Mutations in an antibody Fv modelled against a bacterial GAF domain-containing protein

The target, a bacterial GAF domain-containing protein: MNSAFENKLNGMLYSLLSWDQLAAFWTRLDTDAAWYLYAVGEAVPTQPASSEQVKTFVREIDLLLRRDHDESYCGIVYADDVNQPTFVKIYDPNNLGVSCGSSKVAILPGWVMSQVPPVDLKPLVVPASRKRWWQSLVGAQ

The starting Fv, numbered sequentially along its heavy (H:) and light (L:) chains: VH: EVKLQESGGGLVQPGGSLKLSCATSGFTFSSYNMYWVRQTPEKRLEWVAYISKGGDLTYYPDTVKGRFTISRDNAKNTLYLQMSRLKSEDTAMYYCARGNRQNGMDYWGQGTTVTVSS VL: DIVLTQSPSSLSASLGDTITITCHASQNVDNLLSWYQQKPGNIPKLLIYKASTLFTGVPSRFSGSGSGTGFTLTISSLQPEDIATYYCQQDFSFPVTFGGGTKLEIK

Folding the sequences together gives this model.
């Protein structure tokens, strides 16, 4: 039996293809809603983040993605609903190369924003720089 | 009753600067994203700035990026637009507008006129 | 940039008529299309958001439809107070853009 989280993760999701679409998408995301913020490979959150934590995450992830996915397009952020999202899957731009144009093992997202409680996705390797980035975000600013 | 009121418009020479203000009341200002939109003499509507409810995110069209700065003071319930290096094509009625929670701009101010003329 | 093209640019109609105004987006905007009414000498007023949802206080004779690239505003039982210019607007992608407007007059 699949959890609600796994049903969302594996369900129909829509890509934000451009940086301008992603920017507009952030304006529609309800930062006061009950969001679990999950960095894949780190501790699975057991309760929703505060509104301030959600706002900080959105700002910092937007900066990280634009810095590290130095392309004219986005294509690494997916949502269940581009108007009123309840589930957002974010791929790490530094962990995409193997799956591009290849029939290899499915790449896990780097981060998930979810209004349903997440389950552990059990990644094998998490880069140290991403662990430090996440720890600085959740540990205390 | 939701109210928005712009001020600070006027006549300015090209290259000049103005700072517009938008005083708000009747709603929790800090809970809403805000916009500046201008209407040209030809009656075209043009978006010129966006700011998130916390002030963390700002966006501008290329036509004003680098010249205009949107800001907000949530303690004073006031939105601002700092305009620099003004051009004749910036001549317009400037409105502040409240972002609807889903999409669109649900309440608009009365506007303040900016005229850039030599 | 996503260009919104409104049609017609102006129209004349009689009281009691049903009229339609179209808005075509140059790219997909999903359902993130709004309609505004601006009466002569007044500020713009939100009528419809999410393509088809009436804003609070807007009479039910106004309706909107469409998704993707094609959208329609319909005004039934035209009243004298409906004399205005109508604008569509998308915020699916930055920059936020507006249509050129449709001016409605009574013959």
């Amino acid at each position: 039996m699949n959890s609600a989280f796994e049903n969302k993760l594996n369900g129909m999701l829509y890509s934000l293809l451009s940086w301008d679409q992603l920017a507009a998408f952030w304006t529609r995301l309800d930062t006061d809603a009950a969001w679990y913020l999950y960095a894949v490979g780190e501790a699975v959150p057991t309760q929703p983040a505060s509104s301030e934590q959600v706002k900080t995450f959105v700002r910092e992830i937007d900066l990280l993605l634009r810095r590290d996915h130095d392309e004219s397009y986005c294509g690494i952020v997916y949502a269940d609903d581009v108007n009123q999202p309840t589930f957002v899957k974010i791929y790490d731009p530094n962990n995409l190369g193997v799956s591009c144009g290849s029939s290899k093992v499915a790449i896990l997202p780097g981060w998930v924003m979810s209004q349903v409680p997440p389950v552990d996705l059990k990644p094998l390797v998490v880069p140290a720089s991403r662990k430090r980035w996440w720890q600085s975000l959740v540990g205390a600013q | 009753e939701v109210k928005l009121q712009e001020s600070g418009g006027g006549l300015v020479q090209p290259g000049g600067s103005l700072k517009l203000s938008c005083a708000t009341s009747g709603f929790t200002f800090s809970s809403y994203n805000m916009y500046w939109v201008r209407q040209t003499p030809e009656k075209r509507l043009e978006w010129v700035a966006y700011i998130s409810k916390g002030g963390d995110l700002t966006y501008y069209p290329d036509t004003v990026k680098g010249r205009f700065t949107i800001s907000r003071d949530n303690a004073k319930n006031t939105l601002y637009l700092q305009m620099s290096r003004l051009k004749s094509e910036d001549t317009a009625m400037y409105y502040c507008a409240r972002g609807n929670r889903q999409n669109g701009m649900d309440y608009w101010g009365q506007g303040t006129t900016v005229t850039v003329s030599s | 940039d996503i260009v919104l093209t409104q049609s017609p640019s102006s129209l004349s109609a009689s009281l009691g008529d049903t009229i339609t105004i179209t808005c075509h987006a140059s790219q997909n905007v999903d359902n993130l299309l709004s309609w505004y009414q601006q009466k002569p000498g007044n500020i713009p007023k939100l009528l419809i958001y999410k393509a088809s949802t009436l804003f609070t206080g807007v009479p039910s004779r106004f309706s909107g439809s469409g998704s993707g690239t094609g959208f329609t505003l319909t005004i039934s039982s035209l009243q004298p107070e409906d004399i205005a210019t109508y604008y569509c607007q998308q915020d699916f992608s930055f920059p936020v853009t507006f249509g050129g407007g449709t001016k409605l007059e009574i013959k």

All structures and outcomes described here were computed, and no affinity was measured.

Mutating L:Asp91 to Met put the first variant far behind the starting baseline in predicted binding. The aspartate had hydrogen-bonded through its backbone to the target's Arg28, and the variant had no reliable pose. Methionine has the same backbone, so that contact alone did not explain the loss.

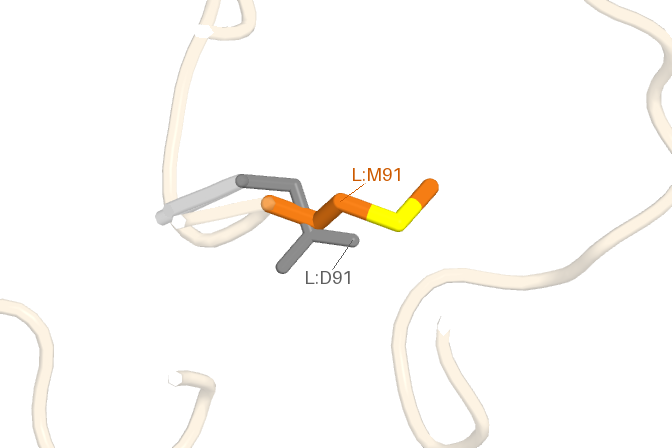
L:Asp91 to Met is overlaid on the earlier pose, with the old side chain gray, the new orange, and no target residue (blue elsewhere) near enough to draw. Dashes in these pictures mark polar contacts in a single prediction; a bond that most other predictions lack is treated as absent in the text.

Changing L:Phe94 to Trp greatly loosened the predicted grip. This CDR-L3 phenylalanine had lain against the target's Asp20, Ala23, Ala24 and Thr27, with a backbone-to-backbone hydrogen bond to Asp20. No dependable complex emerged, perhaps because the larger indole could not fit so close to the helix.

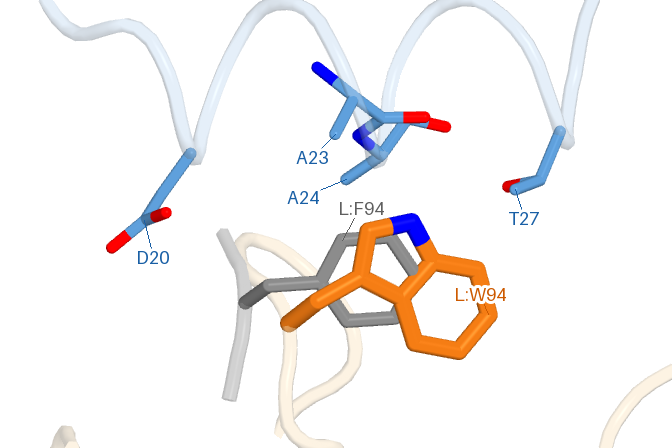
L:Phe94 to Trp is shown with target Asp20, Ala23, Ala24 and Thr27.

With H:Asp56 to Ser and L:Phe92 to Asn, predicted affinity decreased sharply. The aspartate had grazed the target's Lys55 and Arg59, and the phenylalanine had rested on its Gln21. The variant could not be placed with confidence, and neither mutation could be blamed individually.

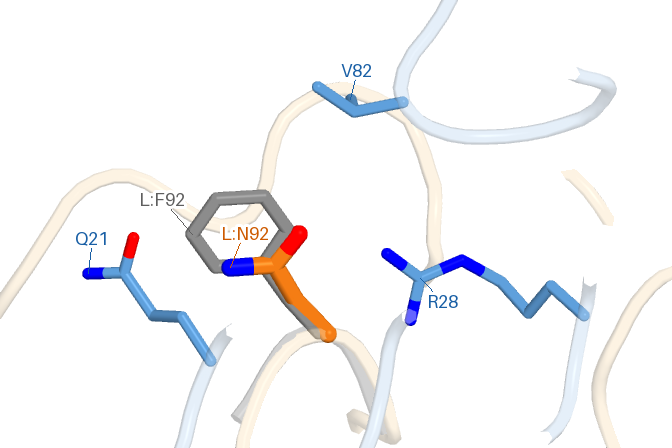
L:Phe92 to Asn is overlaid on the earlier pose beside target Gln21, Arg28 and Val82.

The computed affinity conferred by L:Leu32 to Ser trailed that of the baseline. Leucine in CDR-L1 had packed against the target's Arg28 and Asn83, whereas serine made only a hydrogen bond to Asn83. That bond apparently did not repay the lost nonpolar contact.

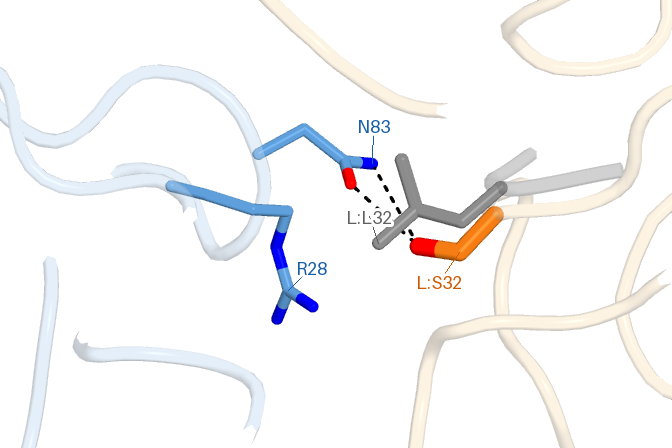
L:Leu32 to Ser is shown with target Arg28 and Asn83.

For L:Phe92 to Ser with L:Ser93 to Lys, modelled binding worsened greatly. Both original residues had touched the target's Gln21, and no credible pose remained. Losing the ring or adding a positive charge near the target's Arg28 could have been responsible.

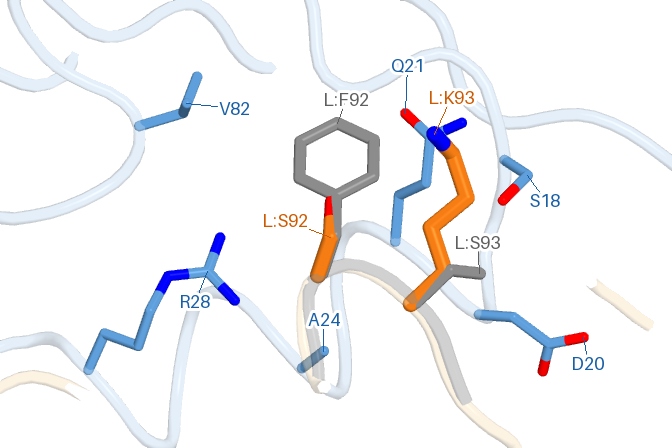
L:Phe92 to Ser and L:Ser93 to Lys are overlaid on the earlier pose near target Asp20, Gln21 and Arg28.

Combining L:Leu32 to Phe with L:Phe92 to Val left the variant far behind the baseline in predicted binding. The original pair had covered the target's Arg28, Asn83 and Gln21, but the new pair gave no trustworthy complex. Retaining hydrophobicity while changing shape was evidently insufficient.

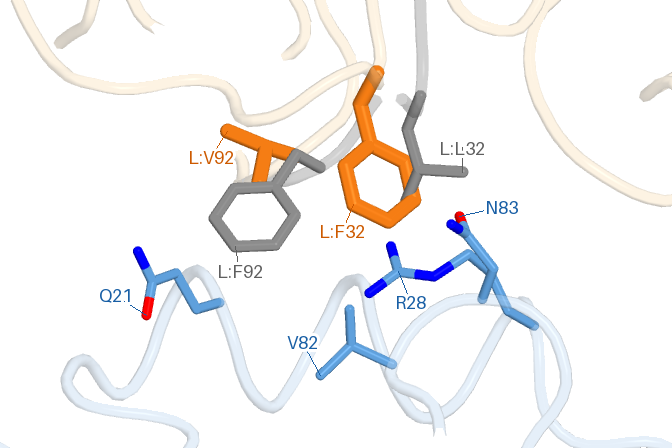
L:Leu32 to Phe and L:Phe92 to Val are shown with target Gln21, Arg28, Val82 and Asn83.

Altering L:Leu32 to Tyr alone also greatly loosened the modelled grip. Leucine's packing against the target's Arg28 and Asn83 gave way to an uncertain pose. Together with the serine and phenylalanine variants, this suggested a site suited to a medium aliphatic side chain, with little room for a ring.

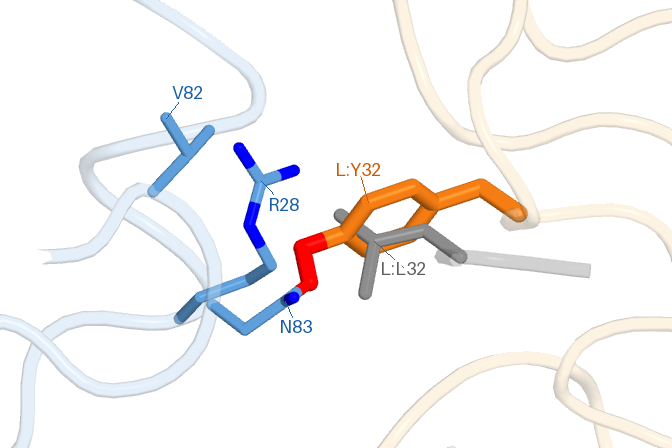
L:Leu32 to Tyr is shown with target Arg28, Val82 and Asn83.

With H:Tyr59 to Trp, predicted affinity increased, and the variant became the baseline. Tryptophan in CDR-H2 kept tyrosine's contact with the target's Ala23, while nearby H:Leu57 gained packing against the target's Trp26. The broader ring may have helped the loop settle across these helices.

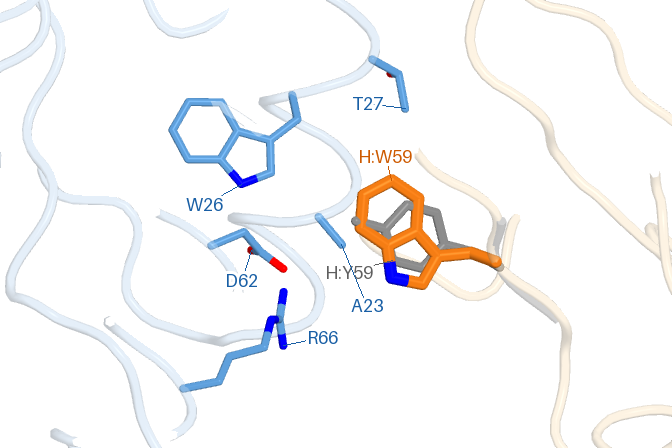
H:Tyr59 to Trp is shown with target Ala23, Trp26, Thr27, Asp62 and Arg66.

The predicted affinity conferred by H:Asp56 to Glu with H:Arg101 to Ile exceeded that of the baseline, and both were carried forward. Aspartate had packed against the target's Lys55 and formed a salt bridge with its Arg59; the longer glutamate packed against both without that bridge. H:Lys53 gained contact with Lys55, and H:Leu57 lost Arg59. Neither residue at H:101, in CDR-H3, touched the target steadily, so the contacts left the source of the gain unclear.

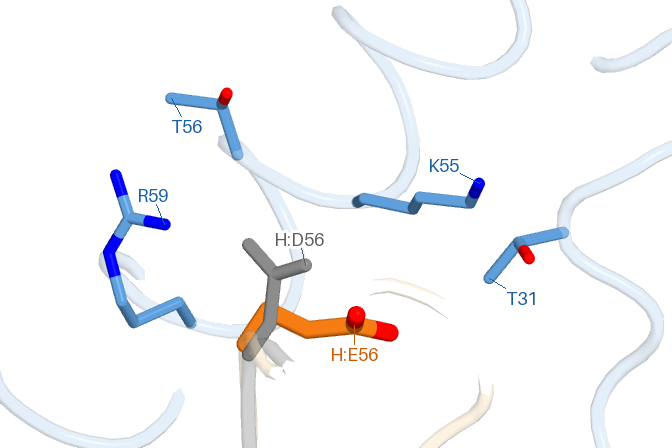
H:Asp56 to Glu is shown with target Thr31, Lys55, Thr56 and Arg59.

For H:Gly54 to Phe with H:Leu57 to Met, computed binding worsened greatly. Phenylalanine pressed against the target's Lys55, which glycine had only brushed, and H:Lys53 lost that contact. Methionine kept the target's Trp26 but exchanged Val58 for Asp62. New light-chain contacts with the target's Asp20, Val82 and Asn83 did not compensate, possibly because CDR-H2 fitted less well.

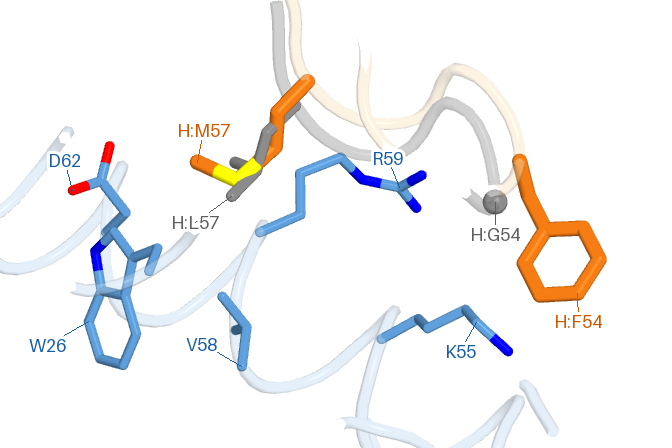
H:Gly54 to Phe and H:Leu57 to Met are shown with target Trp26, Lys55, Val58, Arg59 and Asp62.

Mutating H:Leu57 to Pro placed the variant far behind the baseline in predicted binding. Leucine had covered the target's hydrophobic Trp26 and Val58, and no convincing pose formed without it. Proline probably lacked the necessary reach and may have distorted the loop.

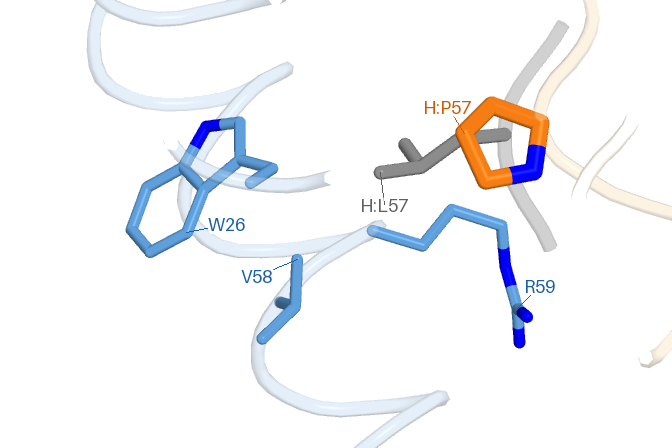
H:Leu57 to Pro is shown with target Trp26, Val58 and Arg59.

Changing H:Gln102 to Ser kept the predicted grip about as it was, and the baseline was retained. Glutamine had leaned on the target's Gln84, while serine merely skimmed Arg28. The Gln84 contact therefore seemed to contribute little.

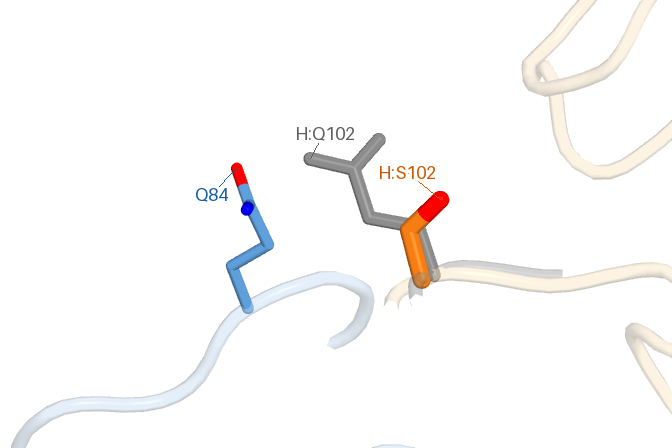
H:Gln102 to Ser is shown with target Gln84.

With L:Ser93 to Leu and L:Phe94 to Tyr, modelled affinity decreased sharply. Leucine touched the target's Asp20 in place of Gln21, and L:Phe92 also lost Gln21. Tyrosine kept the target's Ala23 and Ala24 but lost Thr27 and the backbone bond to Asp20. Added bulk at either position may have displaced CDR-L3.

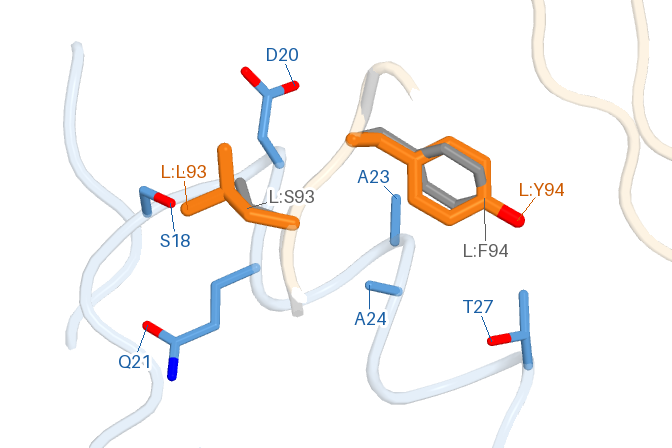
L:Ser93 to Leu and L:Phe94 to Tyr are shown near target Asp20, Gln21, Ala23, Ala24 and Thr27.

The computed affinity conferred by H:Asn33 to Gln with L:Phe94 to His exceeded that of the baseline, and both were adopted. Glutamine preserved the CDR-H1 hydrogen bond to the backbone of the target's Thr27. Histidine gave up Thr27 but kept Ala23, Ala24 and the backbone bond to Asp20, against which it also packed. H:Leu57 regained the target's Arg59, and H:Ile101 now reached its Arg28 and Asp30. The compact, polar ring plausibly suited the site beside Asp20, although neither mutation was tested alone.

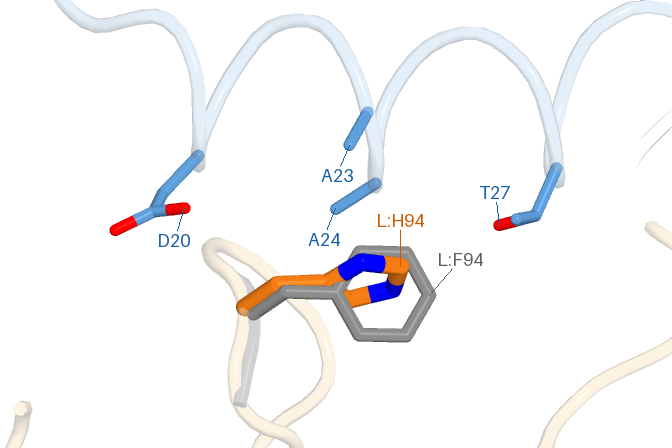
L:Phe94 to His is shown with target Asp20, Ala23, Ala24 and Thr27.

For L:Phe92 to Gly, predicted binding worsened. Packing against the target's Gln21 dwindled to glancing contacts with Gln21, Ala24 and Arg28. Removing the side chain presumably cost buried surface and made the loop more flexible.

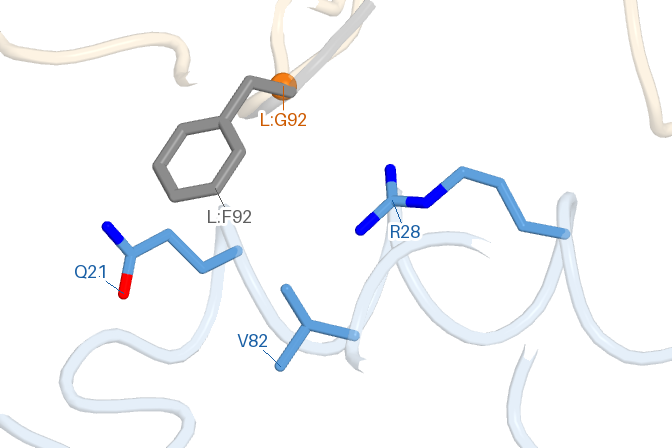
L:Phe92 to Gly is shown with target Gln21, Arg28 and Val82.

Pairing H:Tyr50 to His with L:Ser93 to Ile left the variant far behind the baseline in modelled binding. Histidine still met the target's Thr27, and isoleucine added Asp20 to serine's Gln21 contact. However, H:Trp59 shifted from the target's Ala23 and Asp62 to its Trp26, which H:Leu57 lost. H:Glu56 gained a salt bridge to the target's Lys55 but approached its like-charged Glu52. This rearrangement may have caused the loss, but it could not be assigned to one mutation.

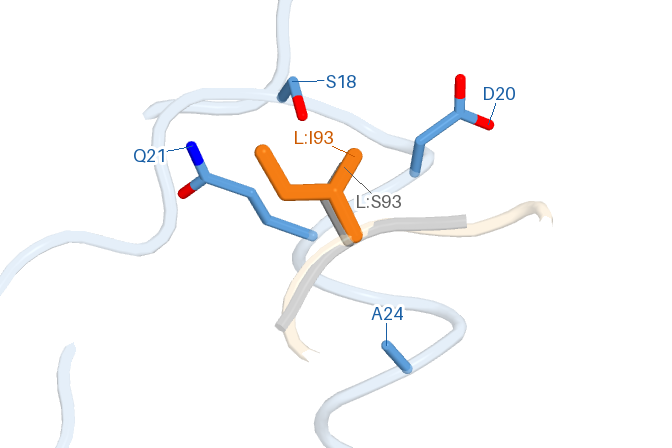
L:Ser93 to Ile is shown with target Ser18, Asp20, Gln21 and Ala24.

Altering H:Trp59 to Phe and L:Phe92 to Lys left the predicted grip roughly unchanged, and neither was kept. Tryptophan had spanned the target's Ala23, Asp62 and Arg66, whereas the smaller ring touched Ala23 and Thr27. Lysine lost the packing on the target's Gln21 and brought a like charge near Arg28. The contacts did not explain why this was tolerated.

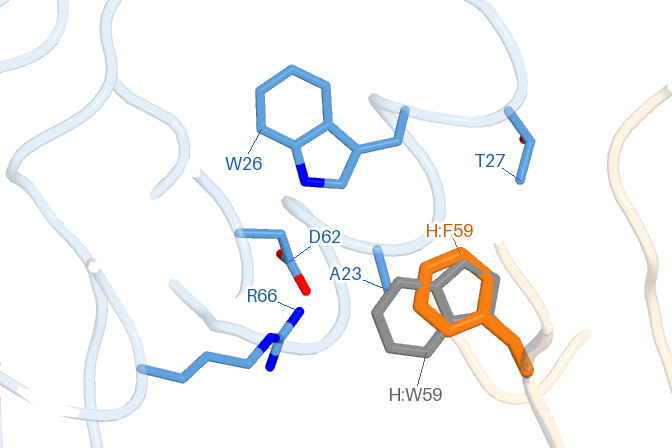
H:Trp59 to Phe is shown with target Ala23, Trp26, Thr27, Asp62 and Arg66.

The best design, predicted to bind far better than the start and with a confidently modelled interface, carried H:Asn33 to Gln, H:Asp56 to Glu, H:Tyr59 to Trp, H:Arg101 to Ile and L:Phe94 to His.

Its sequence was: VH: EVKLQESGGGLVQPGGSLKLSCATSGFTFSSYQMYWVRQTPEKRLEWVAYISKGGELTWYPDTVKGRFTISRDNAKNTLYLQMSRLKSEDTAMYYCARGNIQNGMDYWGQGTTVTVSS VL: DIVLTQSPSSLSASLGDTITITCHASQNVDNLLSWYQQKPGNIPKLLIYKASTLFTGVPSRFSGSGSGTGFTLTISSLQPEDIATYYCQQDFSHPVTFGGGTKLEIK

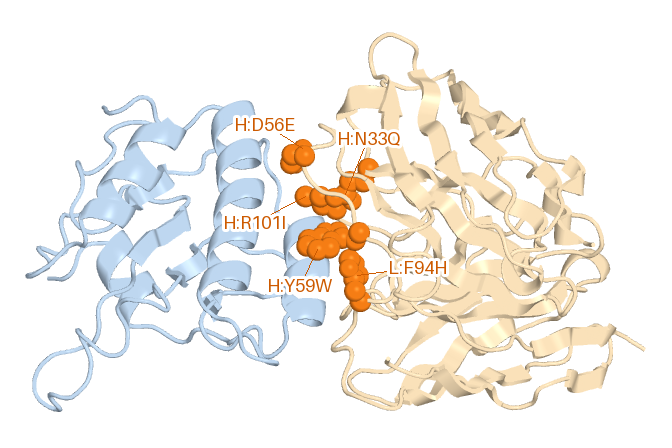
The final complex shows the target in pale blue, the binder in pale orange and the mutated side chains as orange spheres.

Overall, the predictions favored a close fit along the target's Asp20 to Arg28 stretch. Backbone hydrogen bonds from L:Asp91 to Arg28 and L:His94 to Asp20 accompanied leucine at L:32, a substantial side chain at L:92, a small one at L:93 and a compact ring at L:94. On the heavy chain, they favored leucine at H:57 over the target's Trp26 and Val58, and a large aromatic at H:59 over Ala23, where tryptophan gave the only gain traced to a single mutation. H:Gln33 and H:Tyr50 held the target's Thr27, H:Lys53 paired with Asp32, and L:Asn31 bonded to Asn83, while H:102 seemed permissive. Glutamine at H:33, glutamate at H:56, isoleucine at H:101 and histidine at L:94 were supported only in pairs. The predictions argued against methionine at L:91, serine or tyrosine at L:32, glycine at L:92, tryptophan at L:94 and proline at H:57, and, less certainly, against added bulk at L:93 or H:54.